# Recognising a tryptophan-capped helix on RsfS: an antibody Fv case study

W103 is the most distinctive residue of this site: a broad, aromatic side chain near the end of a helix, with I102 and the acidic E101 just before it. It belongs to the ribosomal silencing factor RsfS from a Rhodospirillaceae bacterium, a protein family that slows translation by keeping the ribosomal subunits apart. The structures and the outcomes below are all computed, not measured: each verdict on binding rests on how a structure prediction model judges the interface.

Target, MSEILRDAALKVLDERKAENISLIDLSSCSALTDTMIVASGGSARQLGALSGYLRDAFSKLGHKGIRIEGLPQGDWVLVDAGDVIIHLFRPEVRNYYQIEEIWDKKESV

The binder is an antibody Fv, with a heavy chain (HC) and a light chain (LC), each numbered sequentially from its first residue.

Starting design, VH: EVQLVESGGGLVQPDGSLRLSCAVSGYSVDGAAIWNWIRQTPGKGLEWVASVYPNGKTEYNPSVKGRITISRDGSKNTFYLQMNSLRAEDTAVYYCAKGNALTPLLPFEVWGQGTLVTVSS VL: DIQLTQSPSSLSASVGDRVTITCRASKSVSIGSVNLLNWYQQKPGRAPKLLIYAASNLQSGVPSRFSGSGSGTHFTLTISSLQPEDFATYYCQQDYELPLTFGQGTKVEIK

This is the structural model for those sequences.
């Protein structure tokens, strides 16, 4: 189930031109969420639209109870589907938070 | 229910070393959390000391000037603060605290009860 | 480093009073609409307890008489009707940039 939601989310993000899509596997460290996805969009309006497309895609898969936060401001939009969490950022906000950097493997160089 | 318990505090001589432990229950120390040390004195109040992230990256308050190391051990479900070259200004109550690594927000959502470190003159 | 200055440093109040505590940051701790400022309560001899995160979000288990507001450099914590268990020291804390920093605290005492 979580893989189906993950793949649906990635398809929406790719088709709708989200940028810099990162996927973080949480299955070994979170009991509730298997996957975190982080992506960028150029405007608050694009991030709002992306969240709507994600909700629609999950609804077509029969998944309900989607929580969306960060609207109408749209600088950072959270789409919480339980098994999958998606963070949508404007690039400058993403560069500030660097949320995926705490999940990337520490470089040993 | 997540609980944190500090241990290892006590009296130590200047330039001495001490290792604090934070035992974690109800959550994996290798989980989706940021583990933190915060200290408190009457003169300086609350001061963030160090953090360790899920991927093992660490961050330190510049005030500890490379004398301090945070680490974690999943086999004991514990994380640590190694303190070296201790000075009088390191005297404080040391708290361990948990943050949530699933959001970019960094509040300290769960705290231990604290352990006192005294650096004698 | 971002310095947080709380006002007042201490206050005396009666049960049932409305209490407002302010926190001023030396530079903005907001990114867009996200306010990276948290509030804690600490009773004597005990660890701090998270009350409010991101300026206005009530932490689970915290009574609804606590509320937070503000943006940029100016933030407030309000206790709408002070209860006996609310006599404590309150701290703001920013997580906008490292090092993470706390305000000096506001002690709320019984009148």
């Amino acid at each position: 189930m979580s893989e189906i939601l993950r793949d649906a989310a990635l398809k929406v993000l790719d088709e709708r031109k989200a940028e810099n899509i990162s996927l973080i596997d949480l299955s070994s460290c979170s009991a509730l969420t298997d996957t975190m996805i982080v992506a960028s969009g150029g405007s608050a309006r694009q991030l709002g639209a992306l969240s709507g497309y994600l909700r629609d895609a999950f609804s077509k898969l029969g998944h309900k109870g989607i929580r969306i936060e960060g609207l109408p401001q749209g600088d950072w939009v959270l789409v919480d589907a339980g098994d999958v969490i998606i963070h949508l950022f404007r690039p400058e906000v993403r560069n500030y938070y660097q949320i995926e950097e705490i999940w990337d493997k520490k470089e040993s160089v | 229910e997540v609980q944190l318990v500090e241990s290892g505090g006590g009296l130590v001589q200047p330039d001495g070393s001490l290792r604090l432990s934070c035992a974690v229950s109800g959550y994996s120390v290798d989980g989706a959390a940021i583990w933190n040390w915060i200290r408190q004195t009457p003169g300086k109040g609350l001061e963030w000391v160090a953090s360790v992230y899920p991927n093992g990256k660490t961050e330190y308050n510049p005030s500890v000037k490379g004398r301090i190391t945070i680490s974690r051990d999943g086999s004991k479900n514990t994380f640590y603060l190694q303190m070296n070259s201790l000075r009088a200004e390191d005297t404080a109550v040391y708290y361990c605290a948990k943050g949530n690594a699933l959001t970019p927000l960094l509040p300290f959502e769960v705290w231990g009860q604290g352990t006192l470190v005294t650096v004698s003159s | 480093d971002i310095q947080l200055t709380q006002s007042p440093s201490s206050l005396s109040a009666s049960v049932g009073d409305r209490v407002t505590i302010t926190c001023r940051a030396s530079k903005s701790v907001s990114i867009g609409s996200v306010n990276l400022l948290n509030w804690y309560q600490q009773k004597p001899g005990r660890a701090p307890k998270l009350l409010i995160y991101a300026a206005s979000n009530l932490q689970s288990g915290v009574p609804s008489r606590f509320s937070g507001s503000g943006s940029g450099t100016h933030f407030t914590l309000t206790i709408s009707s002070l209860q006996p268990e609310d006599f404590a020291t309150y701290y703001c804390q920013q997580d906008y940039e490292l090092p993470l920093t706390f305000g000096q605290g506001t002690k709320v005492e019984i009148k």

In the starting model, the heavy chain covers the end of the helix. HC A32, P54, N55 and A101 lie against target W103, HC Y53 touches I102, and HC K57 forms a salt bridge with E101. The tip of CDR-H3 reaches a greasy patch around target M36 and W76. The light chain covers an earlier helical stretch, where LC I31, L36 and Y96 meet V93, Y96 and Y97, while LC S33 sits by Q73 and D75. Each mutant below is built from the running best and compared with it.

1. The first mutant carries the swap LC Y96F, in CDR-L3, and the modelled interface improves. Before and after, this residue lies against target Y96 and its backbone hydrogen-bonds to that same residue. Only the hydroxyl goes, and it had no listed partner on the target. A plausible reason is that a purely greasy ring suits this aromatic contact better than one carrying an unpaired polar group. F96 is carried forward.

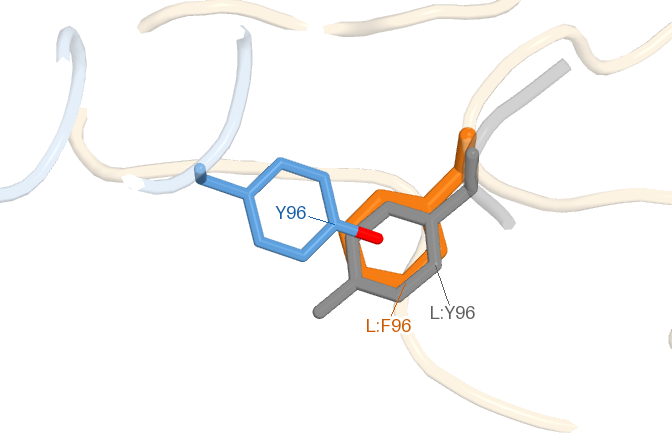
LC Y96F beside target Y96, with the old side chain in gray, the new one in orange and the target in blue. These views use one predicted model apiece and draw its polar contacts as dashes; the text follows the consensus of the predictions, so the two can differ.

2. With LC I31M, in CDR-L1, the modelled interface deteriorates. Isoleucine touches target V93 and Y96; methionine keeps both and adds Y97. Across the interface, however, the backbone hydrogen bond from HC A101 to target W103 disappears. Perhaps the longer, more flexible side chain fits less neatly, so that extra reach brings no net gain. I31 stays.

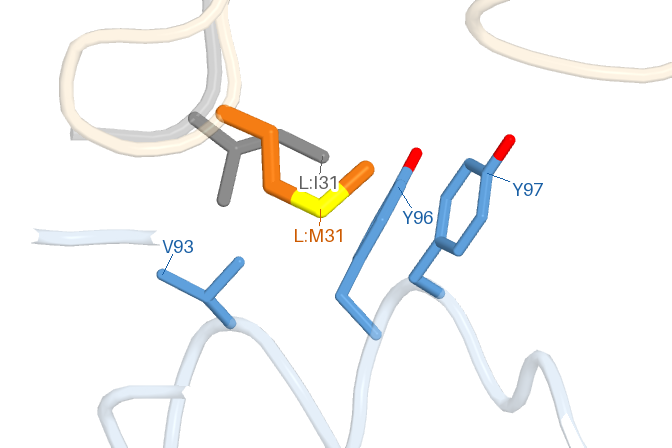
LC I31M, with target V93, Y96 and Y97.

3. HC T103P alters the tip of CDR-H3, and the modelled interface deteriorates. The threonine makes only slight contact with target H87. The mutant's pose is too uncertain for its new contacts to be read. Proline restricts the backbone, which may disturb a loop whose neighbours, HC L102 and P104, both touch the target. T103 is kept.

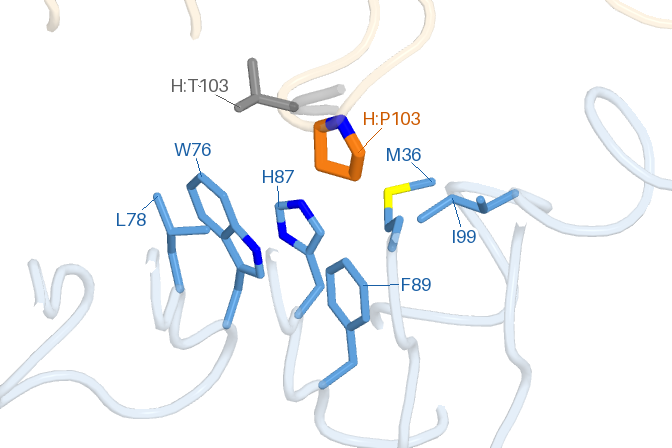
HC T103P, with target M36, W76, L78, H87, F89 and I99 nearby.

4. Two swaps arrive together, HC A32I in CDR-H1 and HC L102Q in CDR-H3, and the modelled interface deteriorates badly. In the running best, A32 rests against target W103 and shares a backbone-to-backbone hydrogen bond with C29. L102 sits against M36 and I85, while its backbone bonds to H87. The mutant yields no dependable pose. Polar glutamine is probably a poor replacement for leucine in that greasy pocket, but the pair cannot be separated here. Neither swap is retained.

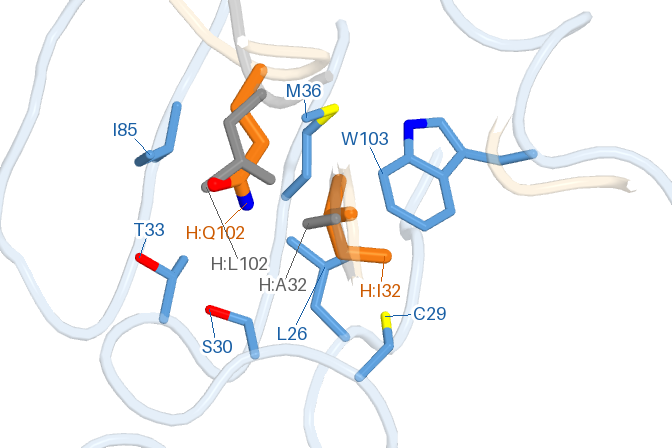
HC A32I and HC L102Q laid onto the earlier design's pose, near target C29, M36, I85 and W103.

5. HC G31L places a larger side chain in CDR-H1, and the modelled interface deteriorates. Glycine only grazes target C29, and the model does not settle on a trustworthy position for leucine. The likeliest explanation is size: the loop passes close to the target here, and a bulky side chain may not fit. The running best keeps G31.

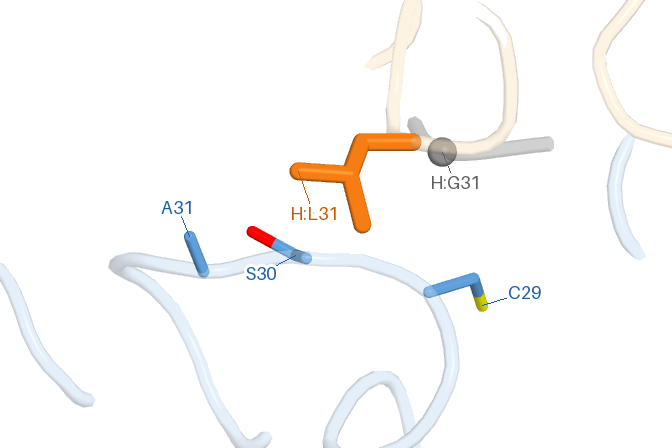
HC G31L, near target C29, S30 and A31.

6. This mutant combines HC Y53V, in CDR-H2, with LC L36D, in CDR-L1, and the modelled interface improves greatly. V53 still touches target I102, as the tyrosine did. D36 still lies against target Y97 but now hydrogen-bonds to it as well, and LC I31 gains contact with Y97. In exchange, HC L102 loses I85 and HC P104 loses I99. An acid can offer tyrosine a hydrogen bond that leucine cannot, which may contribute, though this mutant alone does not divide the credit. Both swaps join the running best.

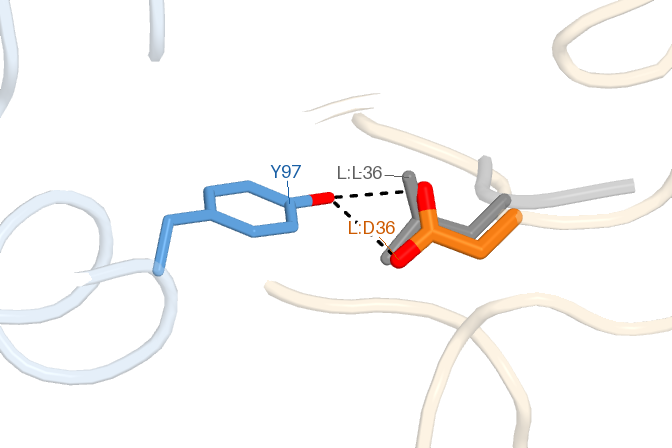
LC L36D beside target Y97.

7. HC P54Y, in CDR-H2, is tried alone, and the modelled interface deteriorates severely. Proline nestles against target I102 and W103; with tyrosine, no reliable arrangement emerges. The new side chain is much larger, and probably too big for the space that the compact proline fills. P54 remains.

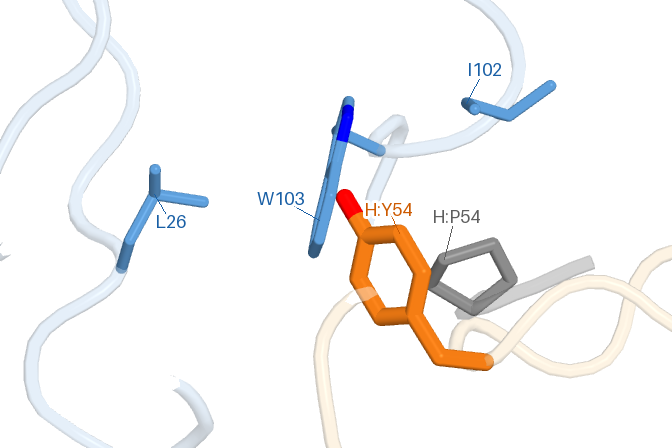
HC P54Y laid onto the earlier design's pose, near target L26, I102 and W103.

8. HC P54Y is paired with LC G32Y, in CDR-L1, and the modelled interface again deteriorates severely. This time the contacts can be read. HC Y54 reaches target C29, W103 and K105 but gives up I102. LC Y32 touches D75, E92 and V93 and hydrogen-bonds to E92. Meanwhile HC N55 loses its contact with W103, and HC K57 loses its salt bridge with E101. The light-chain gains apparently do not repay the disruption around the helix end, although the share of each swap is unresolved. Neither is adopted.

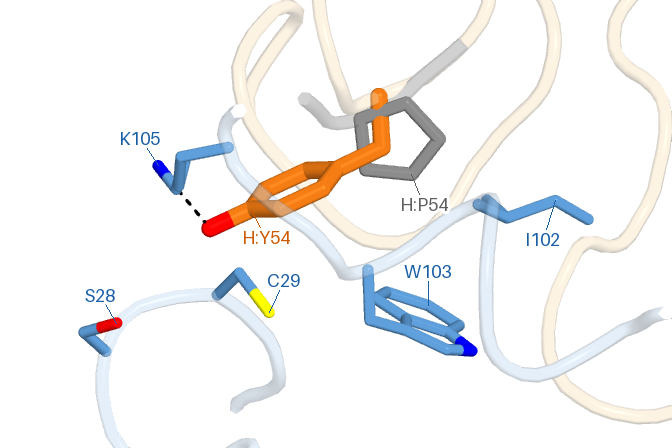
HC P54Y, with target C29, I102, W103 and K105.

9. LC D36V replaces the acid with a small greasy side chain, and the modelled interface deteriorates greatly. Valine still touches target Y97 but cannot hydrogen-bond to it through its side chain. Elsewhere, HC L102 regains I85, while HC A101 loses its backbone hydrogen bond to W103. The lost polar partner for Y97 is the simplest candidate cause. D36 stays in place.

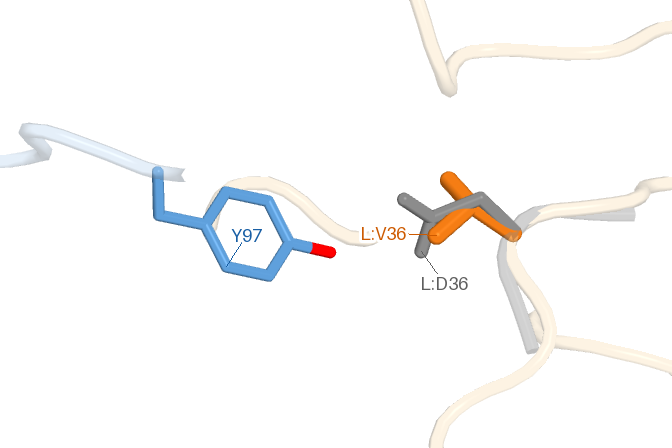
LC D36V beside target Y97.

10. HC G31F sets an aromatic ring in CDR-H1, and the modelled interface deteriorates greatly. The ring does find neighbours, target C29, S30 and A31, where glycine had only a slight brush with C29. Yet HC A101 loses its backbone hydrogen bond to W103, HC T103 trades W76 for L78, and HC P104 loses Y97. It seems that the bulk gains local contact by pushing CDR-H3 out of its preferred place. G31 is retained.

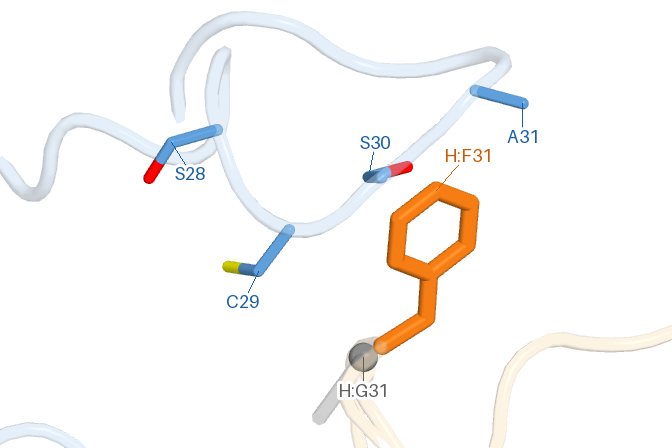
HC G31F, with target C29, S30 and A31.

11. LC D36E lengthens the acid by one carbon unit, and the modelled interface deteriorates. Glutamate keeps both the hydrogen bond to target Y97 and the contact with it; the other listed change is that HC T103 no longer touches W76. The charge is the same, so the extra length may be what fits less well. The running best keeps aspartate.

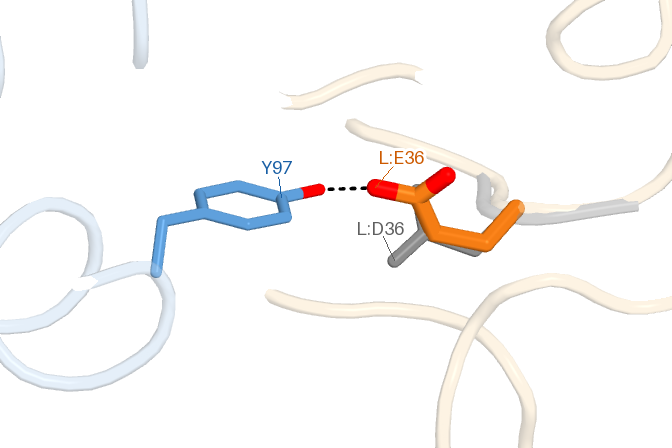
LC D36E beside target Y97.

12. HC K57Q, in CDR-H2, and HC A101G, in CDR-H3, are made together, and the modelled interface deteriorates greatly. Lysine forms a salt bridge with target E101; alanine rests against W103, and its backbone hydrogen-bonds there. The mutant has no pose firm enough to interpret. Glutamine is uncharged and cannot replace the salt bridge, a likely part of the loss, but the effect of each swap remains unknown. K57 and A101 both stay.

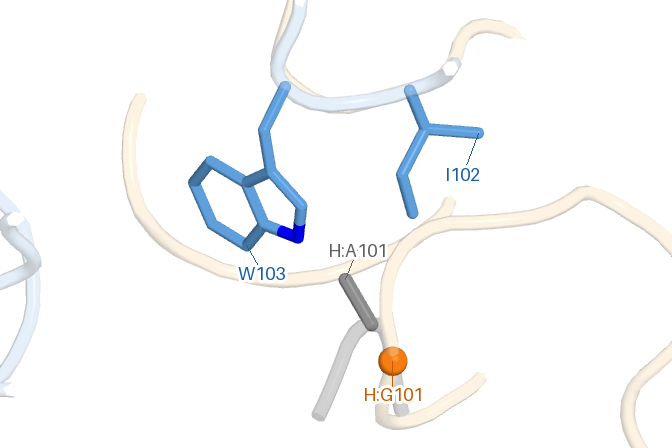
HC A101G laid onto the earlier design's pose, near target I102 and W103.

13. LC L98F lies in CDR-L3, and the modelled interface improves. Neither leucine nor phenylalanine has a lasting contact with the target, so the contacts do not explain the gain. The larger aromatic ring might act indirectly, through its surroundings within the antibody, but that is conjecture. F98 enters the running best.

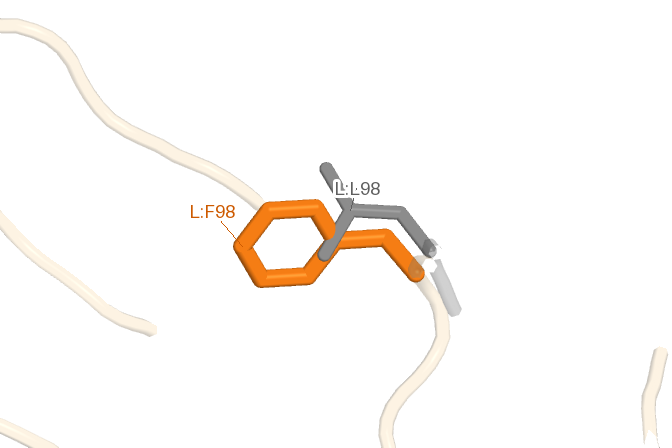
LC L98F, with no target residue close enough to be drawn.

14. HC S28K, in CDR-H1, comes with HC L105S, in CDR-H3, and the modelled interface deteriorates greatly. K28 gains a hydrogen bond and closer contact with target S30, which serine only skims. S105, however, loses the hold that leucine had on W76. Exchanging a greasy side chain for a small polar one beside tryptophan probably costs more than the new bond returns, though the swaps are not tested apart. Both are dropped.

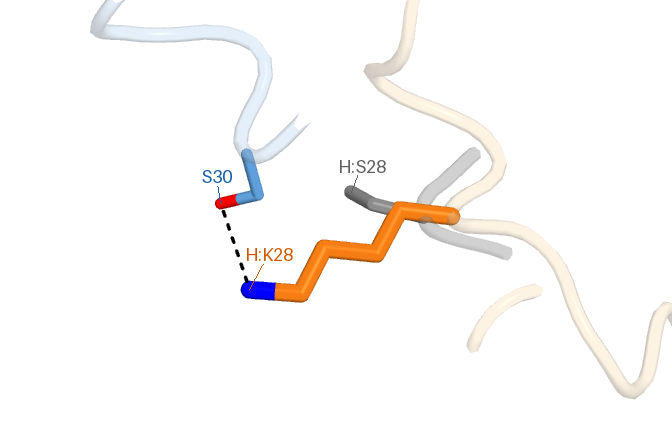
HC S28K beside target S30.

15. HC A32G and LC G32A, in CDR-H1 and CDR-L1, are combined, and the modelled interface stays about level. HC G32 gives up contact with target W103 but forms a backbone-to-backbone hydrogen bond with C29. LC A32 now rests against D75. Nearby, HC Y27 gains A31 and L32, and HC G31 gains a backbone-to-backbone bond with A31. Gains and losses may simply cancel. The running best is left unchanged.

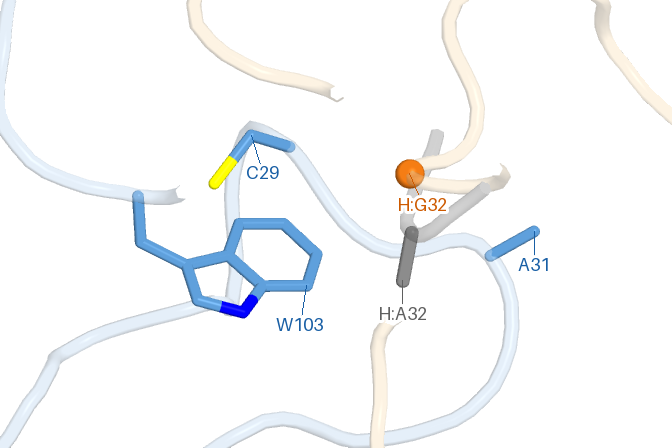
HC A32G, with target C29, A31 and W103.

16. LC S33Y enlarges a small polar residue in CDR-L1, and the modelled interface deteriorates. Both residues touch target Q73 and keep a backbone hydrogen bond to D75. Tyrosine adds contact with D75 but loses a further hydrogen bond that serine makes to it. Small size and a well-placed polar group may matter more here than added surface. S33 stays.

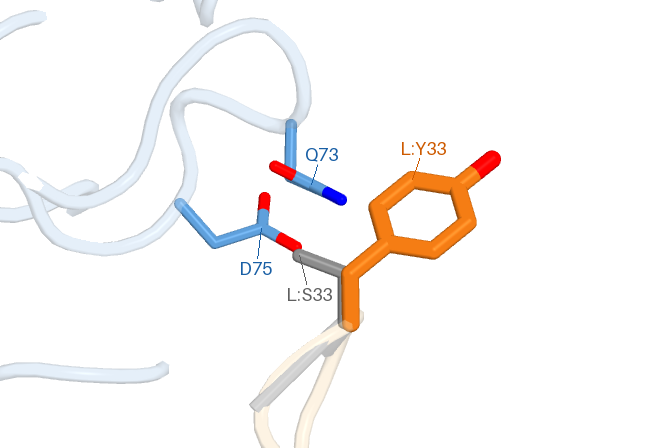
LC S33Y, with target Q73 and D75.

The overall best is therefore the mutant carrying HC Y53V with LC Y96F, L36D and L98F. Its modelled interface is far better than the starting design's, and the model is confident in it.

Final design, VH: EVQLVESGGGLVQPDGSLRLSCAVSGYSVDGAAIWNWIRQTPGKGLEWVASVVPNGKTEYNPSVKGRITISRDGSKNTFYLQMNSLRAEDTAVYYCAKGNALTPLLPFEVWGQGTLVTVSS VL: DIQLTQSPSSLSASVGDRVTITCRASKSVSIGSVNDLNWYQQKPGRAPKLLIYAASNLQSGVPSRFSGSGSGTHFTLTISSLQPEDFATYYCQQDFEFPLTFGQGTKVEIK

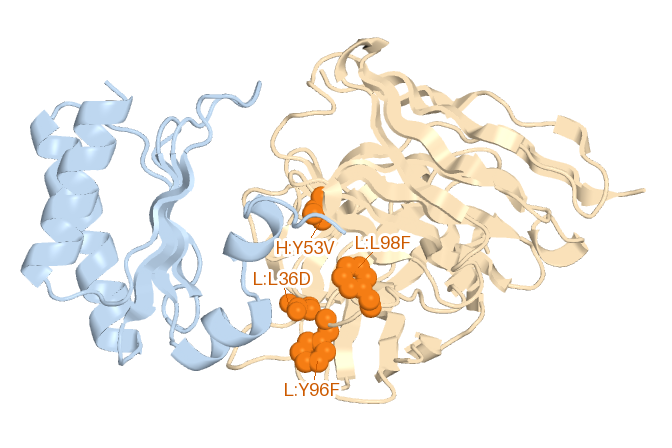
The whole final complex, with the target in pale blue, the binder in pale orange and the side chains that differ from the start as orange spheres.

What does this target want from a binder? Around W103, the predictions favor a compact, close-fitting heavy chain. HC P54 should stay small, since tyrosine fares badly there with or without a partner swap, and HC G31 tolerates neither leucine nor phenylalanine. HC N55 bonds through its side chain to the backbone of target E101, I102 and D104, but it is never varied, so its value is inferred from contacts alone. HC K57 offers the positive charge that E101 calls for, though its loss is seen only alongside that of A101. At HC 32, alanine and glycine look interchangeable, with the caution that glycine is tested only in a pair.

In CDR-H3, greasy L102 and L105 suit the patch around M36, I85 and W76. Polar replacements are best avoided, but both were tried with other swaps. Proline is disfavored at 103.

On the light chain, position 36 wants a short acid for Y97: valine loses the hydrogen bond, and glutamate keeps it yet still does worse. Position 31 prefers isoleucine to methionine, 33 prefers small, polar serine to tyrosine, and 96 prefers phenylalanine to tyrosine. Phenylalanine at 98 also helps in the model, for reasons the contacts do not show, and the separate worth of HC V53 remains open. Overall, the predictions favor snug fit and matched polarity over sheer contact: several larger side chains touch more of the target and still score worse.